# Shaping a nanobody against a histidine kinase

The starting design is a 120-residue nanobody whose CDR2 and CDR3 loops rest on a helical face of a histidine kinase from Pseudomonadota.

Target: MSTRMTFLRIVLSLLLGASPLSGALFSAPFVGGAAQAQAPKLGNLASFRTIVADSKALLDKNDLPGAKARLKDLETAWDEAEAGLKPRAAADWHTLDKAIDRALTAVRATSPDLGACRSAVDDVVITIDRVAGKP

Starting design: QVQLQESGGGLVQAGGSLRLSCAASGSTSGINRMGWYRQAPGKEREQVAGIKRAGRTNYADSVKGRFTISRDNDTVYLQMNSLKPEDTAVYYCAADDIYSRFYGDDYDYWGQGTQVTVSS

In silico complex, binder last:
């Protein structure tokens, strides 16, 4: 049963020129290891991080309704920024989007567990820091 | 392992409505996103609508205002109103795992598809 409808992403031909004629020391195809992951891929995420930090502070005070409302602000801001952020680094965008969705799910549960909510919000902060490249 | 089963496709006149359903079974506790995709003959597959575990939805521009995605636990629905002949396609349900690294159109699980045909 072949499902041809997916998975073509693998054939990403790496077609870097190839021609190492002798001078050979083309072994320096590393054009300025500038390719090291030094710059953030998604851009500036500080405004989102602030909202998440506010939400965490509210959870630390056992203010679940406040945290739920503040996380709604995060949802709105994040979803509105999708068009500007996602094209920069789709994989990182989805990783953070999933973390945000987990936190929203936790606070919107029928009987929310504060410990689970705190853990999910902490995971968003950690994920922001990871996909932003760094402080 | 997750299995997705679509139902509700069929033949309908332009302007009519259909409601698709997709039930997930198996190890479903980790499902995060669910969505609907469609592929018409000779066309690339395109996303129609998506819904995330927290209830956030998105739609292709071509169906906004006419289609509504909804979700009840591990079952996702697509209400399709004001159908046009251009909506004729095989519709696929898709779902991903909460820990999946897939994004965009790359989902972990796909259904076999259900045909929707809109006659003019």
């Amino acid at each position: 049963m072949s499902t041809r409808m997916t998975f073509l992403r693998i054939v990403l031909s790496l077609l870097l020129g190839a021609s190492p004629l002798s001078g050979a020391l083309f072994s320096a195809p590393f054009v300025g290891g500038a390719a090291q992951a030094q710059a953030p891929k998604l851009g500036n995420l500080a405004s989102f991080r602030t909202i998440v930090a506010d939400s965490k502070a509210l959870l630390d005070k056992n203010d679940l309704p406040g945290a739920k409302a503040r996380l709604k602000d995060l949802e709105t801001a994040w979803d509105e920024a999708e068009a500007g952020l996602k094209p920069r680094a789709a994989a990182d965008w989805h990783t953070l989007d999933k973390a945000i969705d987990r936190a929203l799910t936790a606070v919107r549960a029928t009987s929310p567990d504060l410990g689970a909510c705190r853990s999910a919000v902490d995971d968003v902060v950690i994920t922001i820091d990871r996909v932003a490249g760094k402080p | 392992q997750v299995q997705l089963q679509e139902s509700g496709g069929g033949l309908v006149q332009a302007g009519g409505s259909l409601r698709l359903s997709c039930a997930a079974s198996g190890s479903t506790s980790g499902i995060n996103r669910m969505g609907w995709y469609r592929q018409a003959p000779g066309k690339e597959r395109e996303q129609v609508a998506g819904i995330k575990r927290a209830g956030r939805t998105n739609y292709a521009d071509s169906v906004k205002g006419r289609f509504t995605i909804s979700r009840d636990n591990d079952t996702v629905y697509l209400q399709m109103n004001s159908l046009k002949p251009e909506d004729t396609a095989v519709y696929y349900c898709a779902a991903d795992d909460i820990y999946s690294r897939f994004y965009g159109d790359d989902y972990d699980y796909w259904g076999q598809g259900t045909q929707v045909t809109v006659s003019s």

Numbering is sequential along each chain and follows no antibody scheme. In the binder's CDR2, K52 and R56 form salt bridges with target aspartates, while the backbone of R53 and A54 hydrogen-bonds to target D101. In CDR3, I98 lies against target R102, and Y103 against target A90, A91 and H94.

All structures and outcomes here are computed, and none has been confirmed by experiment. Each variant is made from, and compared with, the best design so far, called the template.

## CDR2 and the target's aspartates

What does K52Y do in CDR2?

Result: It is predicted to be severely damaging. The binder's lysine pairs with target D97, and the variant has no reliable pose. Losing the positive charge is a likely cause.

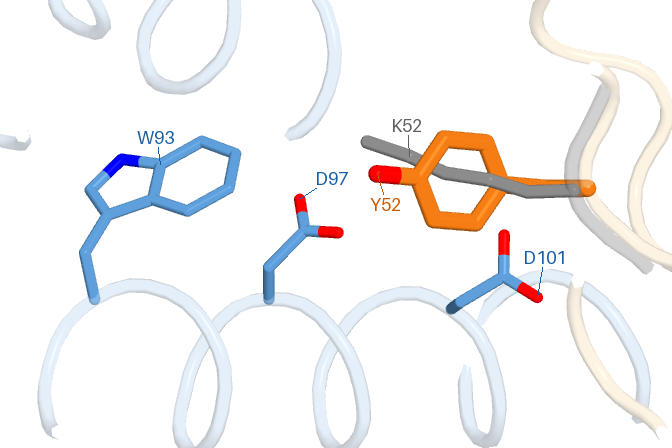
K52Y overlaid on the template's pose, with the old side chain gray, the new one orange and target W93, D97 and D101 blue. Only one of the repeated predictions is pictured each time, with dashes for its possible hydrogen bonds; some don't hold up in repeat predictions, and the text doesn't count them.

## CDR3 beside target K98 and R102

How do D96K, I98N and D106G fare together in CDR3?

Result: The variant is a far poorer predicted binder and cannot be placed with confidence. In the template, binder I98 rests on target R102, binder D96 grazes target K98, and binder D106 makes no lasting contact. Lost packing or repulsion between lysines could contribute, but no change is isolated.

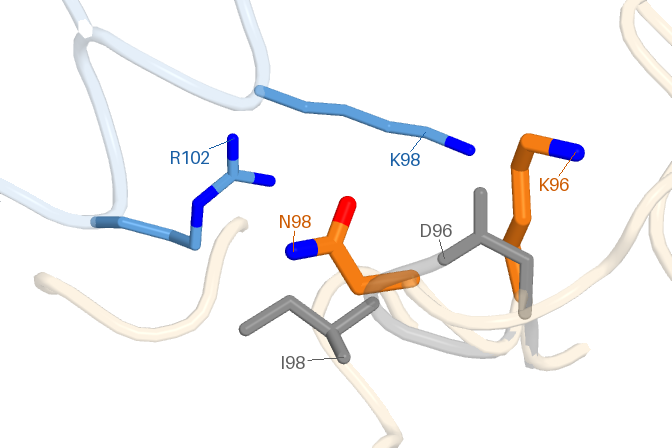
I98N and D96K overlaid on the template's pose, near target K98 and R102.

What about I98Y alone?

Result: This variant greatly outperforms the template in silico and replaces it. Where isoleucine meets only target R102, tyrosine lies against K98, D101 and R102 and hydrogen-bonds to D101. A broad ring with a polar tip seems to suit these charged side chains. The pose shifts: binder N32 gains a hydrogen bond to target D101, while binder R56 loses its packing against target D101 and L104 and its bond to the target's D97 backbone.

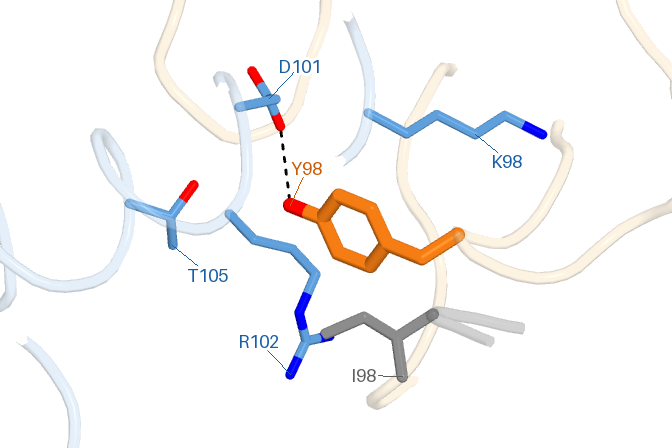
I98Y with target K98, D101, R102 and T105.

## The CDR2 turn and the far side of CDR3

With Y98 in place, what follows from A54D in CDR2 plus Y103T and G104H in CDR3?

Result: The combination underperforms badly in silico, leaving the pose uncertain. Binder A54 nestles against target L104, its backbone bonded to target D101, T105 and R108, so an aspartate here might be crowded or repelled by D101. The variant also removes the ring that covers target A90, A91 and H94 and enlarges a glycine next to H94.

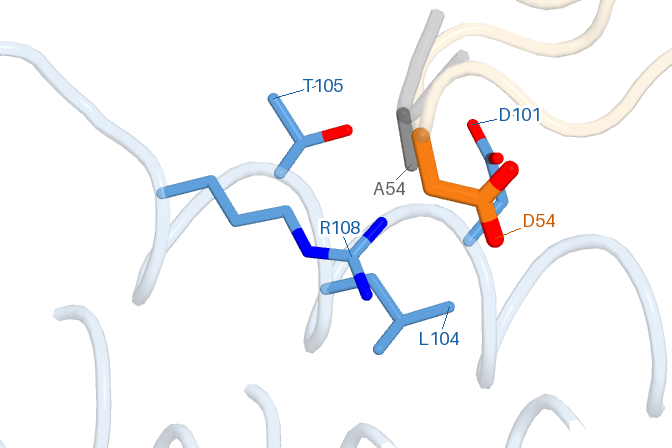
A54D overlaid on the template's pose, near target D101, L104, T105 and R108.

How does A54Y do by itself?

Result: It makes a much poorer predicted binder, with no dependable pose. The backbone at this position sits close to the target helix, probably leaving no room for a ring.

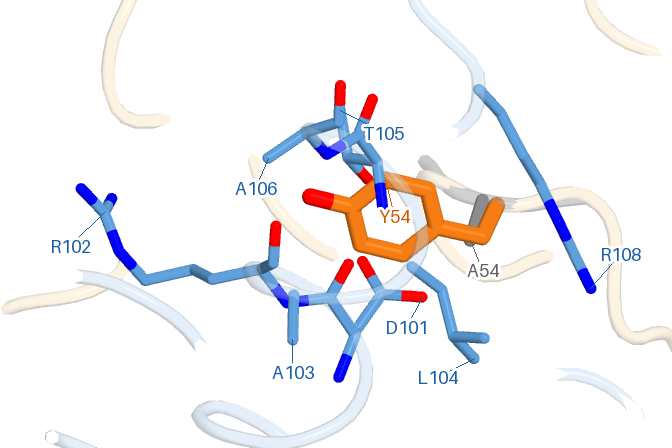
A54Y overlaid on the template's pose, near target residues including D101, L104, T105 and R108.

## CDR1 and its neighboring loops

What happens with N32Y in CDR1 plus F102L and Y103R in CDR3?

Result: The set is predicted to be advantageous, and all three changes join the template. Binder N32 hydrogen-bonds to target D101, whereas Y32 bonds to target D97 and lies across D97, K98 and D101. The pose shifts, and binder R56 regains its lost contacts.

Neither L102 nor R103 holds a steady contact, so the binder gives up a backbone bond to target K98 and its packing around target H94. The new tyrosine plausibly outweighs these losses, though this variant does not isolate it.

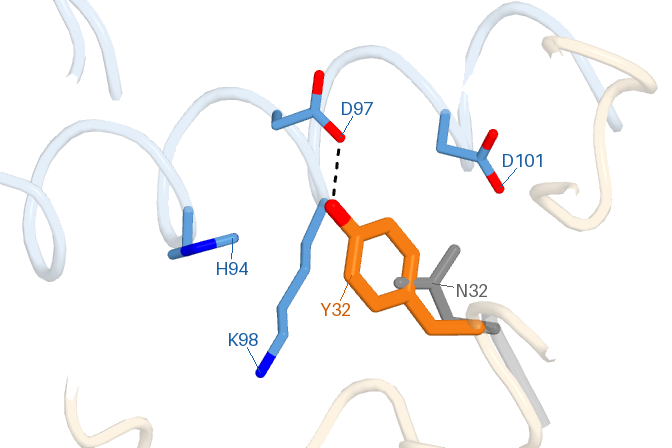
N32Y with target H94, D97, K98 and D101.

What is the effect of R56H in CDR2 with Y98R and D105Q in CDR3?

Result: Predicted binding is far poorer, and no trustworthy pose emerges. In the template, binder R56 forms salt bridges with target D79, D97 and D101, and binder D105 pairs with target K86. The changes remove those charged partners and put an arginine where Y98 meets the target's positive K98 and R102. Any of these could matter.

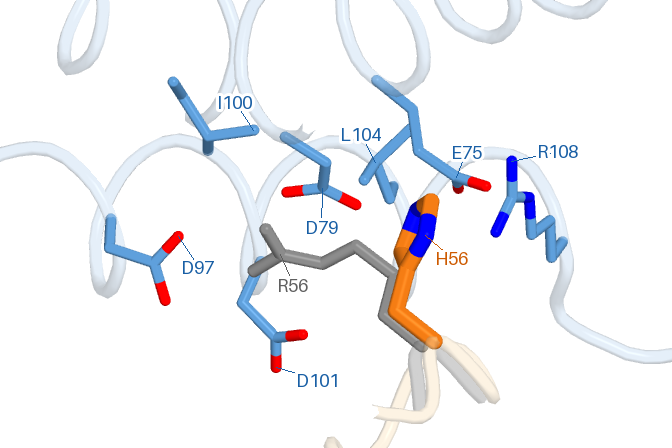
R56H overlaid on the template's pose, near target residues including E75, D79, D97 and D101.

How does Y32L fare in CDR1?

Result: The change is predicted to be highly damaging, and the binder's placement becomes unclear. Leucine cannot make tyrosine's hydrogen bond to target D97 and may fit less well across this polar surface.

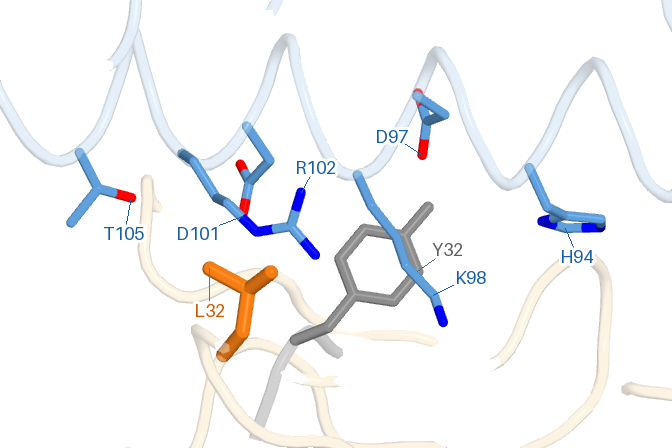
Y32L with target residues including H94, D97, K98 and D101.

What comes of Y32M, R56T and G104K, one change in each loop?

Result: This variant falls far below the template in silico and has no settled pose. It removes both the ring and the arginine that engage target D97 and D101. It also adds a long side chain at binder G104, whose backbone bonds to target H94. The effects cannot be separated.

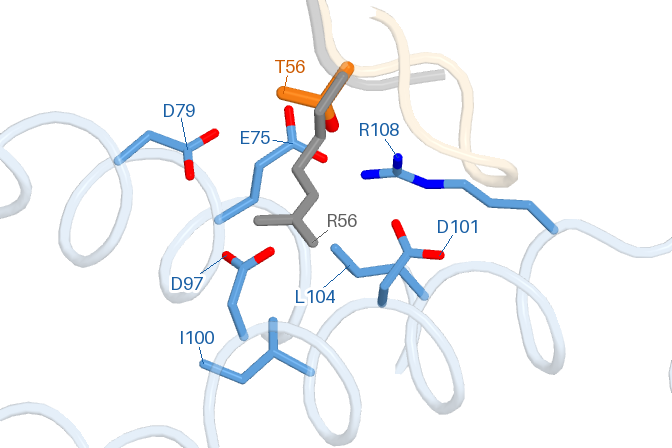
R56T overlaid on the template's pose, near target residues including D79, D97, D101 and L104.

And Y32N, A54S and G104M, again spanning all three loops?

Result: Together they give a much poorer predicted binder. Binder S54 keeps alanine's backbone bonds and adds a hydrogen bond to target D101. However, N32 only brushes target K98 and D101, and M104 lacks the backbone bond to target H94. These losses look the likelier cause, although serine is not cleared.

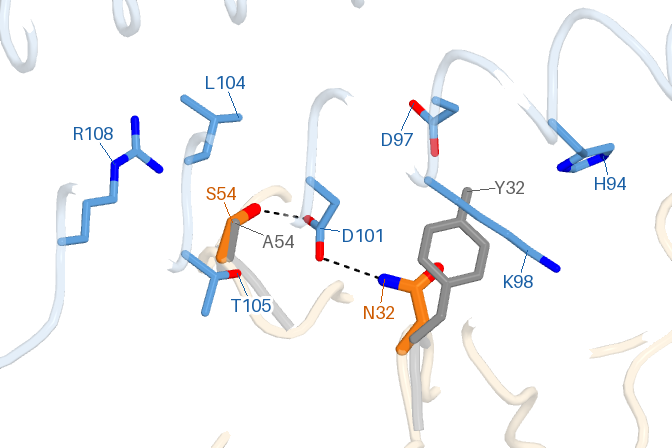
A54S and Y32N with target H94, D97, K98, D101, L104, T105 and R108.

## CDR3 around target K98

What do D97S, Y98P and S100A do in the binder's CDR3?

Result: They are predicted to be very damaging. Binder positions 97 and 100 lose their hydrogen bonds to target K98, and the pose shifts. P98 makes a backbone bond to that lysine but lacks tyrosine's packing and its bond to target D101, which suggests a looser hold by the whole loop.

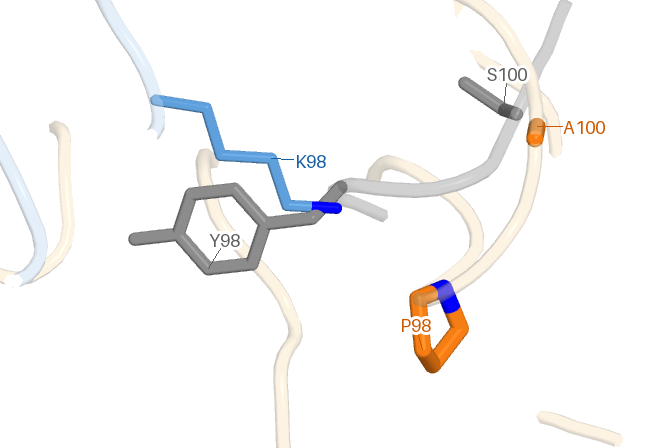
Y98P and S100A near target K98, with the old binder overlaid on the new pose.

## CDR2 and CDR1 along the target helix

How does K52N fare in CDR2?

Result: It underperforms by a wide margin in silico, without a credible pose. Asparagine, like tyrosine, cannot form the salt bridge to target D97. Similar outcomes from such different side chains point to the charge.

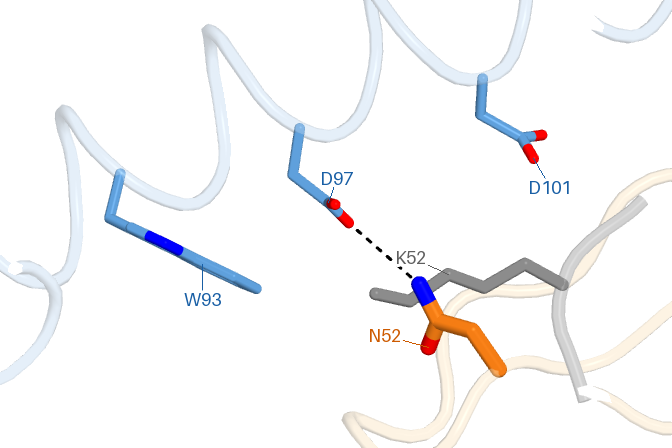
K52N with target W93, D97 and D101.

What about A54I in the same loop?

Result: The variant is a far poorer predicted binder, and its pose is unresolved. Isoleucine might seem a match for target L104, but alanine already sits snugly against that residue and D101. As with tyrosine, extra bulk probably disrupts the backbone hydrogen bonds.

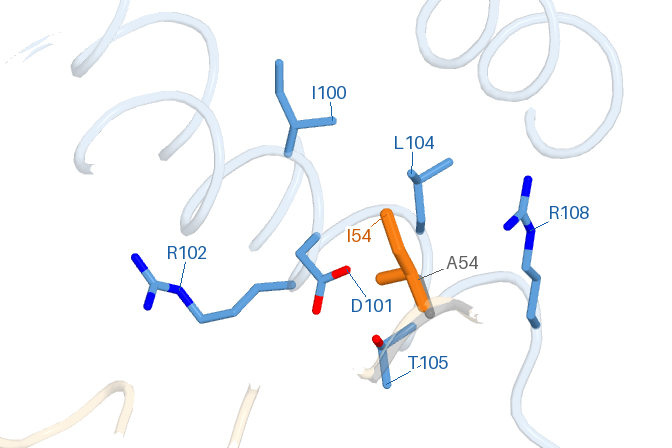
A54I overlaid on the template's pose, near target residues including D101, L104, T105 and R108.

What does Y32K do in CDR1?

Result: Heavy damage is predicted, with no firm placement on the target. Lysine could in principle pair with target D97 or D101, but charge apparently cannot replace tyrosine's flat ring and hydroxyl.

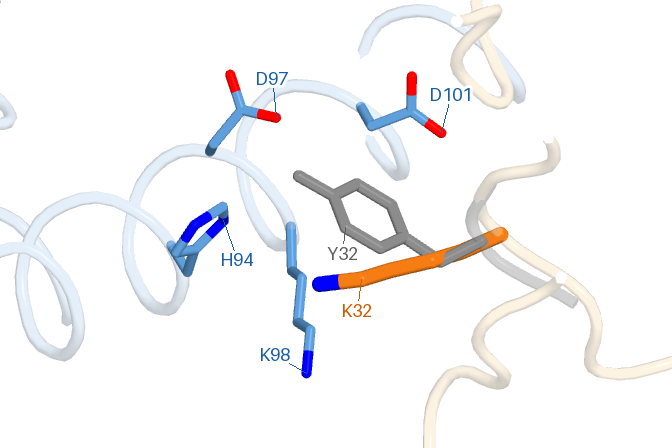
Y32K overlaid on the template's pose, near target H94, D97, K98 and D101.

How does R33S, next door in CDR1, compare?

Result: It is a poorer predicted binder, so the template stays. Binder R33 only skims target H94, serine makes no stable contact, and binder D96 gains a salt bridge to target K98. These contacts do not explain the decline.

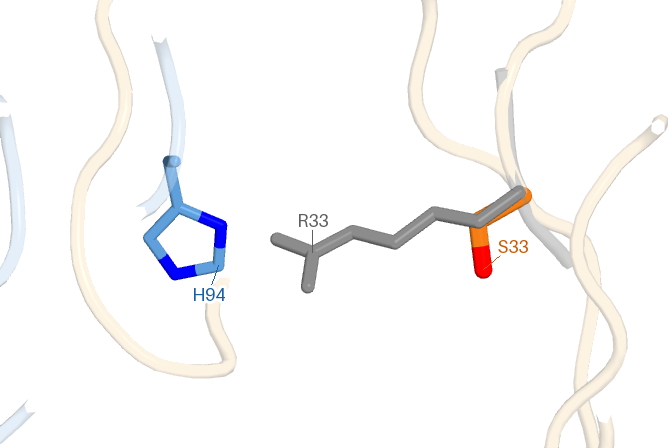
R33S with target H94.

## The whole interface

The best design carries N32Y, I98Y, F102L and Y103R. It far outperforms the starting design in silico, and its interface is confidently predicted.

Final design: QVQLQESGGGLVQAGGSLRLSCAASGSTSGIYRMGWYRQAPGKEREQVAGIKRAGRTNYADSVKGRFTISRDNDTVYLQMNSLKPEDTAVYYCAADDYYSRLRGDDYDYWGQGTQVTVSS

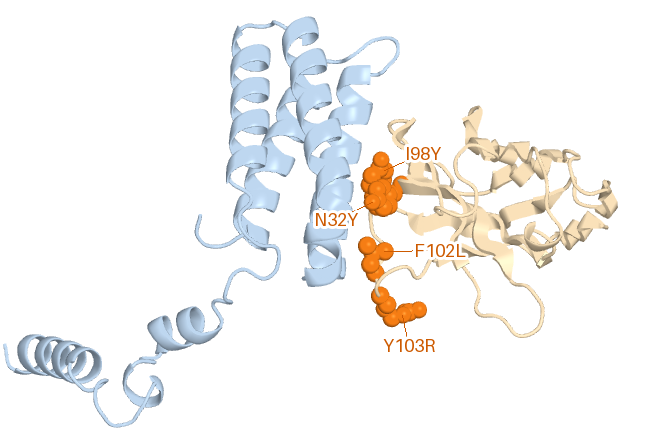
The final complex, with the target pale blue, the binder pale orange and side chains that differ from the start as orange spheres.

The predictions favor a binder that surrounds target D97, K98 and D101 with all three loops. Tyrosines at binder positions 32 and 98 combine packing with hydrogen bonds to the aspartates. Positive K52 and R56 meet the target's acidic patch, and a small alanine at 54 lets the backbone approach the helix. Binder D97, S100, G104 and D105 add polar contacts, though they, like R56, are changed only in combinations.

The predictions argue against neutral replacements for binder K52, bulk at position 54, and leucine or lysine in place of Y32. They also favor keeping R33 over serine, despite its slight contact with the target.